The target is a Roadblock/LAMTOR2 domain-containing protein from Chloroflexota.

Target sequence: MGMKDILASAIENVPGVKLAGVVGTDGLGVEMLLNDVDANFSKDVAEVELGGLAAAAAGAASRLKAGQVRDVAVETDNATYLASQIIPGYFAVLAVNGGGNLGRARFALKQLVVKLQDTL

Starting minibinder sequence: SQILELFIEAPLGKKRKVTAEAWDTETRRITLVEVEADVKSKEDVKVIYEGFETEVEELEVTKNGILMILAKAVKLN

Co-folded model of the target and the binder:
Amino acid sequence: MGMKDILASAIENVPGVKLAGVVGTDGLGVEMLLNDVDANFSKDVAEVELGGLAAAAAGAASRLKAGQVRDVAVETDNATYLASQIIPGYFAVLAVNGGGNLGRARFALKQLVVKLQDTL
Amino acid sequence: SQILELFIEAPLGKKRKVTAEAWDTETRRITLVEVEADVKSKEDVKVIYEGFETEVEELEVTKNGILMILAKAVKLN
Repeated sequence: MGMKDILASAIENVPGVKLAGVVGTDGLGVEMLLNDVDANFSKDVAEVELGGLAAAAAGAASRLKAGQVRDVAVETDNATYLASQIIPGYFAVLAVNGGGNLGRARFALKQLVVKLQDTL
Repeated sequence: SQILELFIEAPLGKKRKVTAEAWDTETRRITLVEVEADVKSKEDVKVIYEGFETEVEELEVTKNGILMILAKAVKLN
């Protein structure tokens, strides 16, 4: 079972998910799948912006001497973006629609982290 | 009225107090709450949170025998 299949399953099985992906904090995009229904931006843009978000969180934690970033949540007017560390330097990401079930999305993100550890 | 989504990690086989992440479905705030998790088996999981009626919605066993549990909690009158 490959990384794309794992990410696609999250999109298919979790209502309200706009995207699922894996981003690196060193500027390397790994994988990003978008839900076609709400494609307001390309997957390349999502990789750059969400990878940048993860890198910024890691950088801030480092400068504050806070250790590893475990989780990031960014709630916006139209969506919530969730990220969780898989291994140092790599984050699983999910975005859910503004009215979506955040608890279910968080649960799905934790499932992704567990499954993706075996692919990295 | 108040509905929470609870995320819980608990080991198999023991009734115990655990910290849960509670996501308020209306306000979308997250807090940490203490609940009881009774995890007799994958098929027999109960979550108890005083003042709420709870229902397990999903679960998955991770490595090392810890269950990840998603539960819905609806505030009692």

Every structure and effect described here is predicted, and none rests on measured binding.

## Variant 1: E21L

With the binder mutation E21L, predicted affinity falls relative to the starting design. E21, on strand 2, forms a salt bridge with the target's R106, and the leucine variant cannot be placed on the target with confidence. Leucine has no charge to offer the arginine, which is a likely reason for the loss.

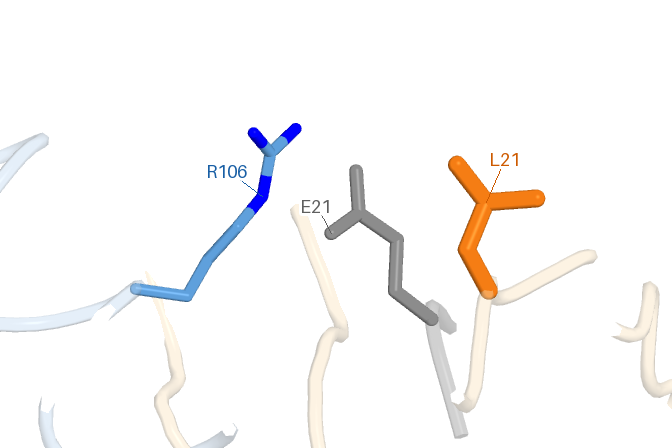
E21L beside target R106, with the variant laid onto the earlier pose, the old side chain in gray, the new one in orange and the target residue in blue. These views use one predicted model apiece and draw its polar contacts as dashes; the discussion ignores those that don't recur across predictions.

## Variant 2: E21F

E21F puts an aromatic ring at the same position, and predicted affinity falls again. A ring can stack against arginine, but no reliable binding mode emerges here. Two different hydrophobic replacements now suggest that the charge pairing with target R106 matters.

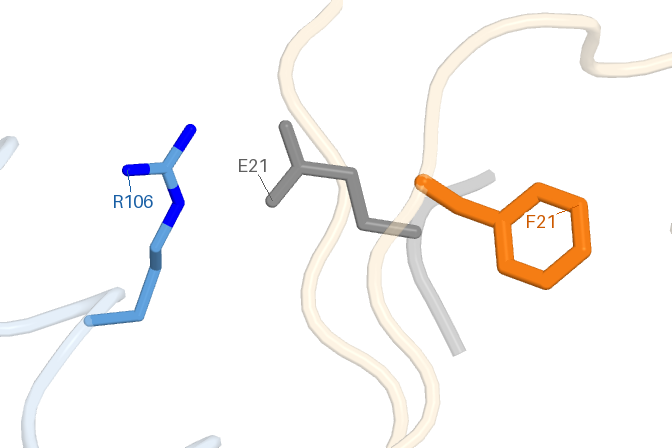
E21F laid onto the earlier pose, next to target R106.

## Variant 3: M68K

M68K, on binder strand 6, makes predicted affinity fall. The methionine rests against target F107, K110 and Q111, whereas the lysine variant has no dependable pose. Lysine is similarly long and flexible, but its charged tip is probably costly to bury and may be repelled by K110.

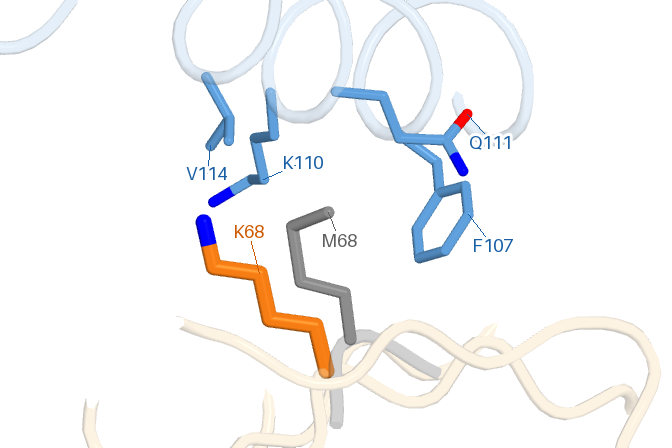
M68K with target residues F107, K110, Q111 and V114.

## Variant 4: R28E

The charge reversal R28E leaves predicted affinity about the same. On strand 3, R28 forms a salt bridge with target E75, hydrogen bonds to the backbone of G98 and G100, and touches L102. The glutamate instead lies against target G99, and the binder shifts: its W23 gains a hydrogen bond to the G99 backbone but leaves L102, while its F7 trades K110 for G103 and R106. These new contacts may offset the lost ones. The starting design remains the running best.

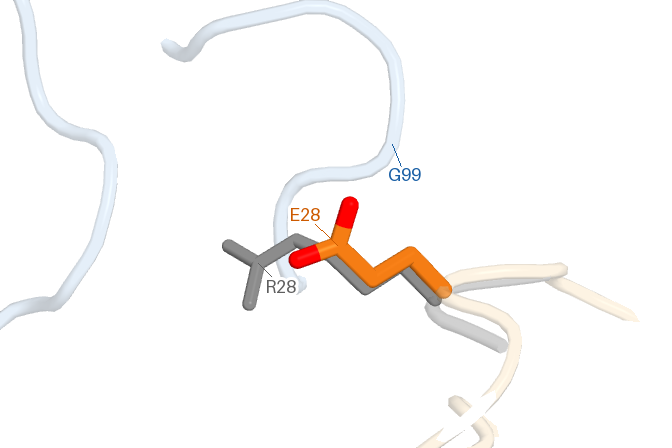
R28E near target G99, with the old binder laid onto the new pose.

## Variant 5: F7R

When F7R is introduced on strand 1, predicted affinity falls. The binder's phenylalanine sits against F107 and K110 on a target helix, and with arginine the placement of the binder becomes uncertain. The mutation probably both removes a nonpolar contact and brings positive charge to an already positive surface.

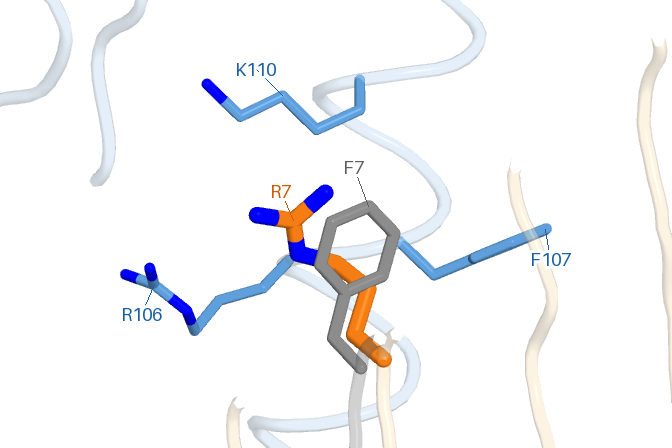
F7R with target residues R106, F107 and K110.

## Variant 6: E58N

E58N brings a fall in predicted affinity. From binder strand 5, E58 pairs with target R104 and also leans on F107. Asparagine is neutral and shorter, so it cannot form the salt bridge and may reach the ring less well. The variant yields no trustworthy complex in which to separate these effects.

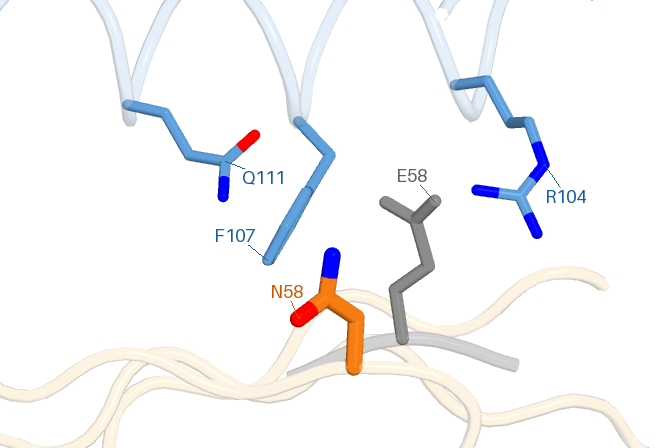
E58N with target residues R104, F107 and Q111.

## Variant 7: M68R

For M68R, predicted affinity falls. The model no longer settles on a convincing pose once the methionine against target F107, K110 and Q111 is replaced. Arginine and lysine share this result, which suggests that positive charge is a poor match at binder position 68.

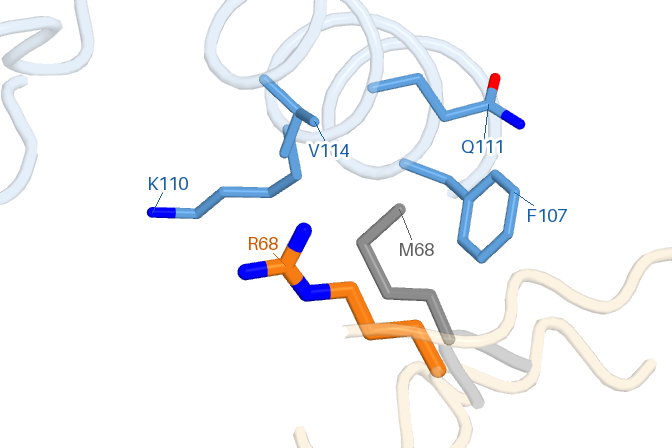
M68R among target residues F107, K110, Q111 and V114.

## Variant 8: R28N

After R28N, predicted affinity is essentially unchanged. The asparagine keeps contact with target L102 but gives up the salt bridge to E75 and the backbone hydrogen bonds. Nearby, binder I30 takes over from W23 against target R106, and binder E5 loses its hold on N101. Since both glutamate and asparagine are tolerated, the polar contacts of R28 seem to add little net benefit, perhaps because water competes for the same groups.

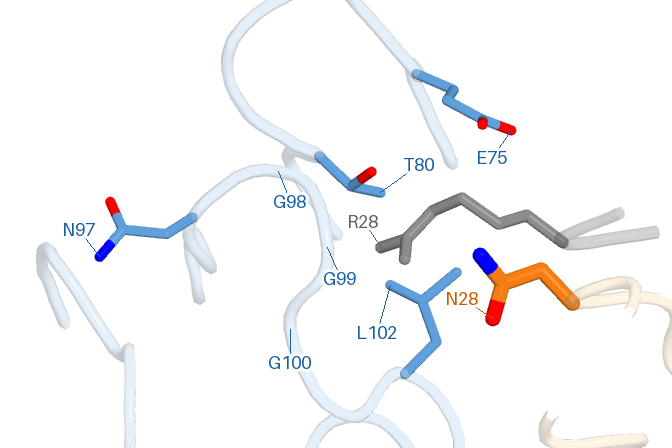
R28N with target E75, T80, N97, G98, G99, G100 and L102.

## Variant 9: I69V

I69V trims a side chain on strand 6, and predicted affinity holds steady. Isoleucine and valine both only graze target F107. Side chains alternate between the two faces of a strand, so position 69 probably points mostly away while binder M68 and L70 face the target. Binder R28 loses its hydrogen bond to the G98 backbone at no evident cost.

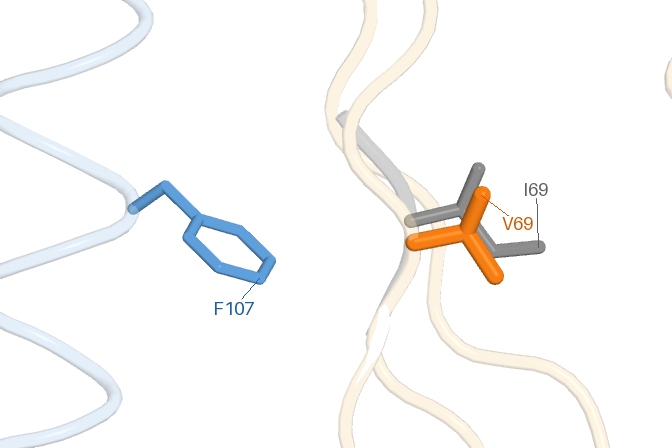
I69V near target F107.

## Variant 10: K63N

With K63N in a binder loop, predicted affinity hardly moves. The lysine forms a salt bridge with target D118, while the asparagine makes no lasting contact. A charge pair on a loop may be too exposed or mobile to contribute much. No mutation so far is carried forward.

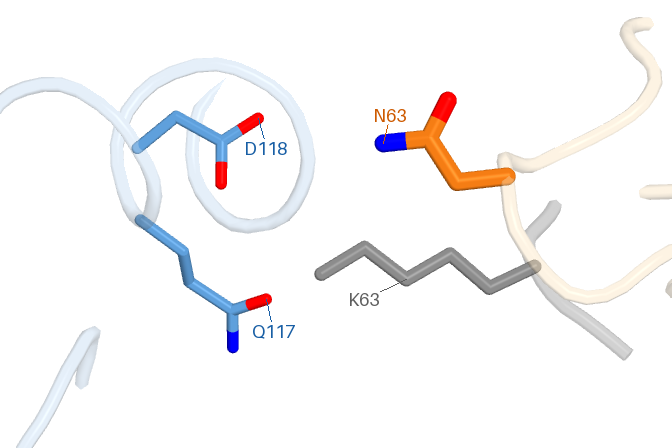
K63N with target residues Q117 and D118.

## Variant 11: W23E

W23E causes predicted affinity to fall. The tryptophan on strand 2 covers target L102, G103 and R106, and the glutamate variant is not docked reliably. Glycine's lack of a side chain leaves room on a helix for a broad ring to lie close. Glutamate could in principle pair with R106, but that apparently cannot make up for the lost packing.

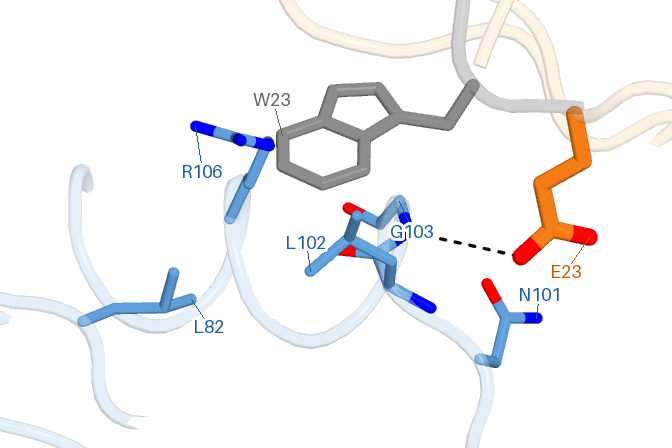
W23E with target L82, N101, L102, G103 and R106.

## Variant 12: F7L

With F7L, predicted affinity rises. Leucine keeps the contacts that phenylalanine makes with target F107 and K110 and adds G103 and R106. Elsewhere, binder R28 gains a hydrogen bond to target T80. The smaller, branched side chain may nestle between turns of the helix better than a flat ring, so fit seems to count for more than bulk here. This variant becomes the running best.

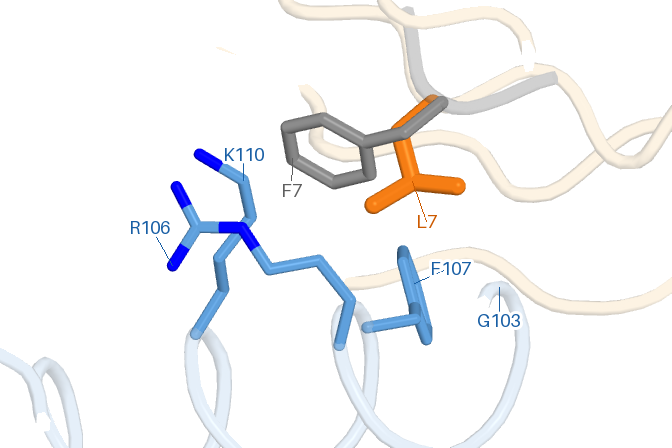
F7L with target residues G103, R106, F107 and K110.

## Variant 13: L7D

L7D is made on the new running best, and predicted affinity falls sharply. The leucine that spans target G103, R106, F107 and K110 is gone, and no credible pose remains. Although aspartate complements the nearby positive charges, it is expensive to strip of water and offers little nonpolar surface. With both arginine and aspartate faring poorly, binder position 7 appears to need a hydrophobic residue.

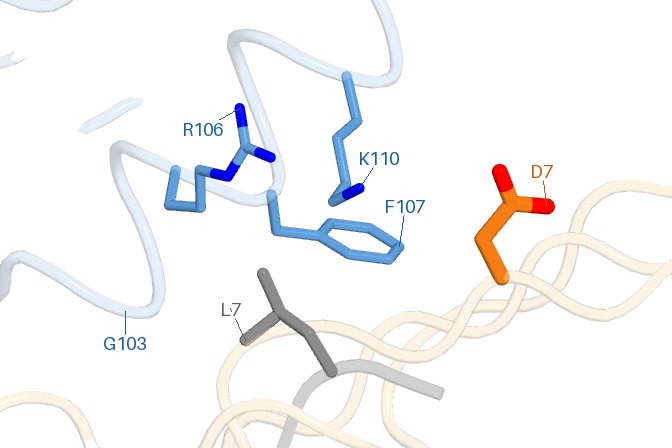
L7D laid onto the earlier pose, with target G103, R106, F107 and K110.

## Variant 14: T62S

T62S makes no appreciable difference to predicted affinity. At this strand 5 position, threonine and serine each just brush target V114, so the missing methyl group probably matters little. A salt bridge from binder E57 to target R104, also seen in the starting design, reappears without a clear benefit. The running best still carries only F7L.

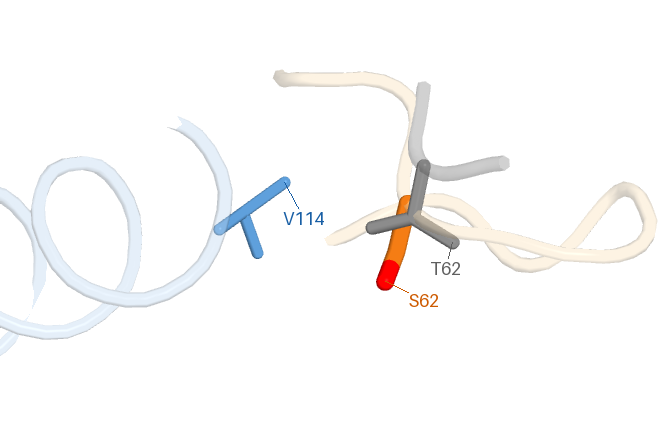
T62S beside target V114.

## Variant 15: I30F

I30F enlarges a side chain on strand 3, and predicted affinity rises. Isoleucine has no consistent contact with the target, whereas phenylalanine reaches L102, G103 and R106. Its binder neighbours adjust: W23 leaves R106 and hydrogen bonds to N101, and R28 exchanges E75 and T80 for the backbone of G99. Binder E57 also pairs with target R104. Added packing by the ring is a plausible cause of the gain, though these rearrangements may contribute. The running best is now F7L+I30F.

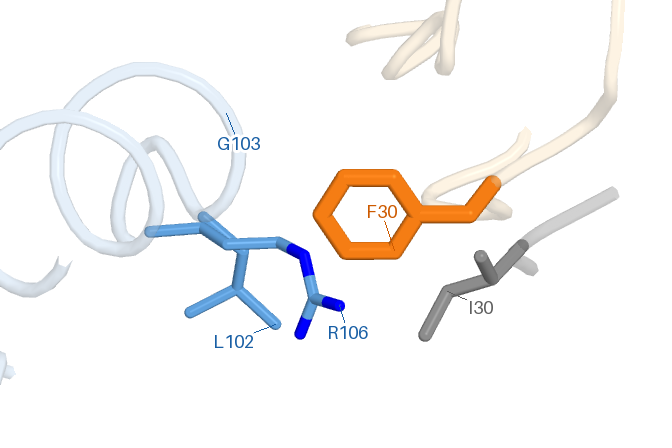
I30F with target residues L102, G103 and R106.

## Variant 16: L70E

L70E produces a large fall in predicted affinity. On strand 6, the leucine lies against target R104 and F107. Glutamate keeps both contacts and even adds a salt bridge to R104. However, binder E57 loses its own bridge to that arginine, L7 loses contact with target G103, and E60 loses its hydrogen bond to target Q111. The new ion pair probably does not repay the cost of holding a charge against the F107 ring.

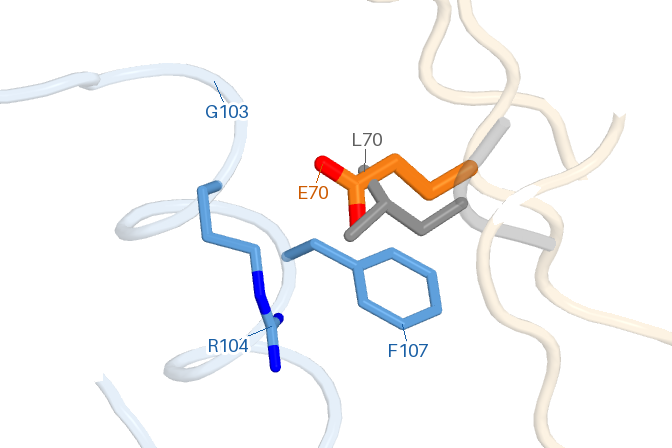
L70E with target residues G103, R104 and F107.

## Variant 17: L70D

With the shorter acid of L70D, predicted affinity again falls steeply. Aspartate also pairs with target R104 and touches F107, and binder L7 again loses G103. This time the contacts of binder E57 and E60 survive, so their loss cannot explain both results. The likelier common cause is a carboxylate occupying a site suited to a nonpolar side chain. L70 is kept.

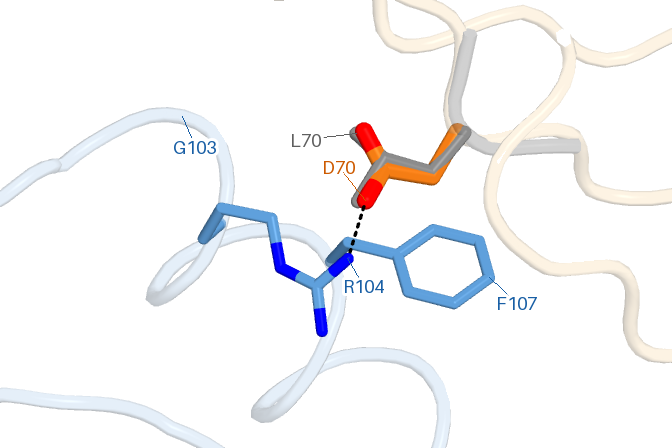
L70D beside target G103, R104 and F107.

## Variant 18: M68L

On adding M68L, predicted affinity rises. Leucine touches target F107 and K110, just as methionine does in the running best. Farther away, binder W23 returns to R106 and drops its hydrogen bond to N101, R28 regains E75 and T80, and F30 loses L102 and G103. The local contacts do not explain the gain, although leucine is less flexible and may give up less freedom on binding. The mutation is carried forward.

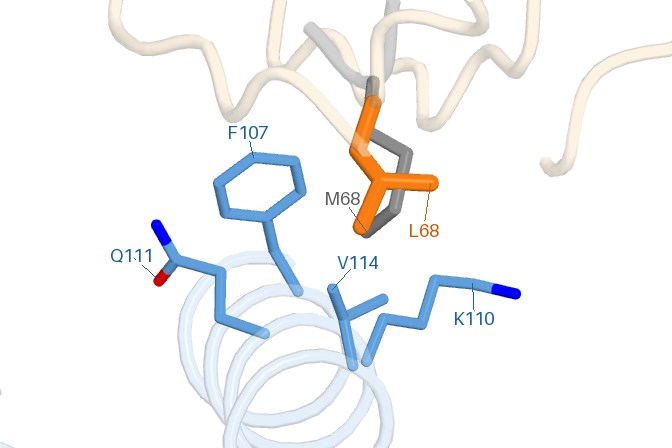
M68L with target residues F107, K110, Q111 and V114.

## The resulting design

The best design overall is F7L+I30F+M68L. Its predicted affinity is far above that of the starting design, and its interface is modelled with confidence.

Final sequence: SQILELLIEAPLGKKRKVTAEAWDTETRRFTLVEVEADVKSKEDVKVIYEGFETEVEELEVTKNGILLILAKAVKLN

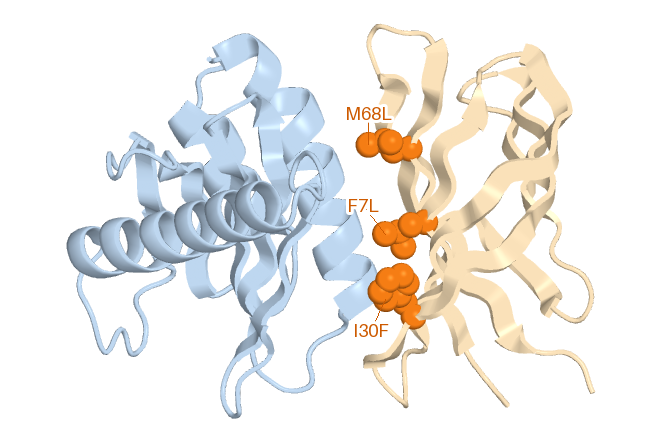
The whole final complex, with the target in pale blue, the binder in pale orange and the side chains changed by F7L+I30F+M68L as orange spheres.

## What this target wants from a binder

The predictions favor a hydrophobic strand surface laid against the target helix around G103 and F107. Leucine is the best residue tried at binder positions 7, 68 and 70, all of which touch F107, while the large ring of W23 covers target L102, G103 and R106. Phenylalanine is favored over isoleucine at position 30, although its contacts do not all persist in the final design.

Around this core, the predictions favor acidic side chains facing the target's basic ones, especially binder E21 with R106 and E58 with R104. Binder positions 28, 62, 63 and 69 tolerate the substitutions tried, even where a salt bridge is lost.

The changes to avoid are removing the acids at positions 21 and 58 and putting charge into the core: either sign at 7, positive at 68, or negative at 23 and 70. Despite the many positive residues on this helix, predicted affinity is best served by keeping acids around the hydrophobic patch and well-fitting nonpolar side chains within it.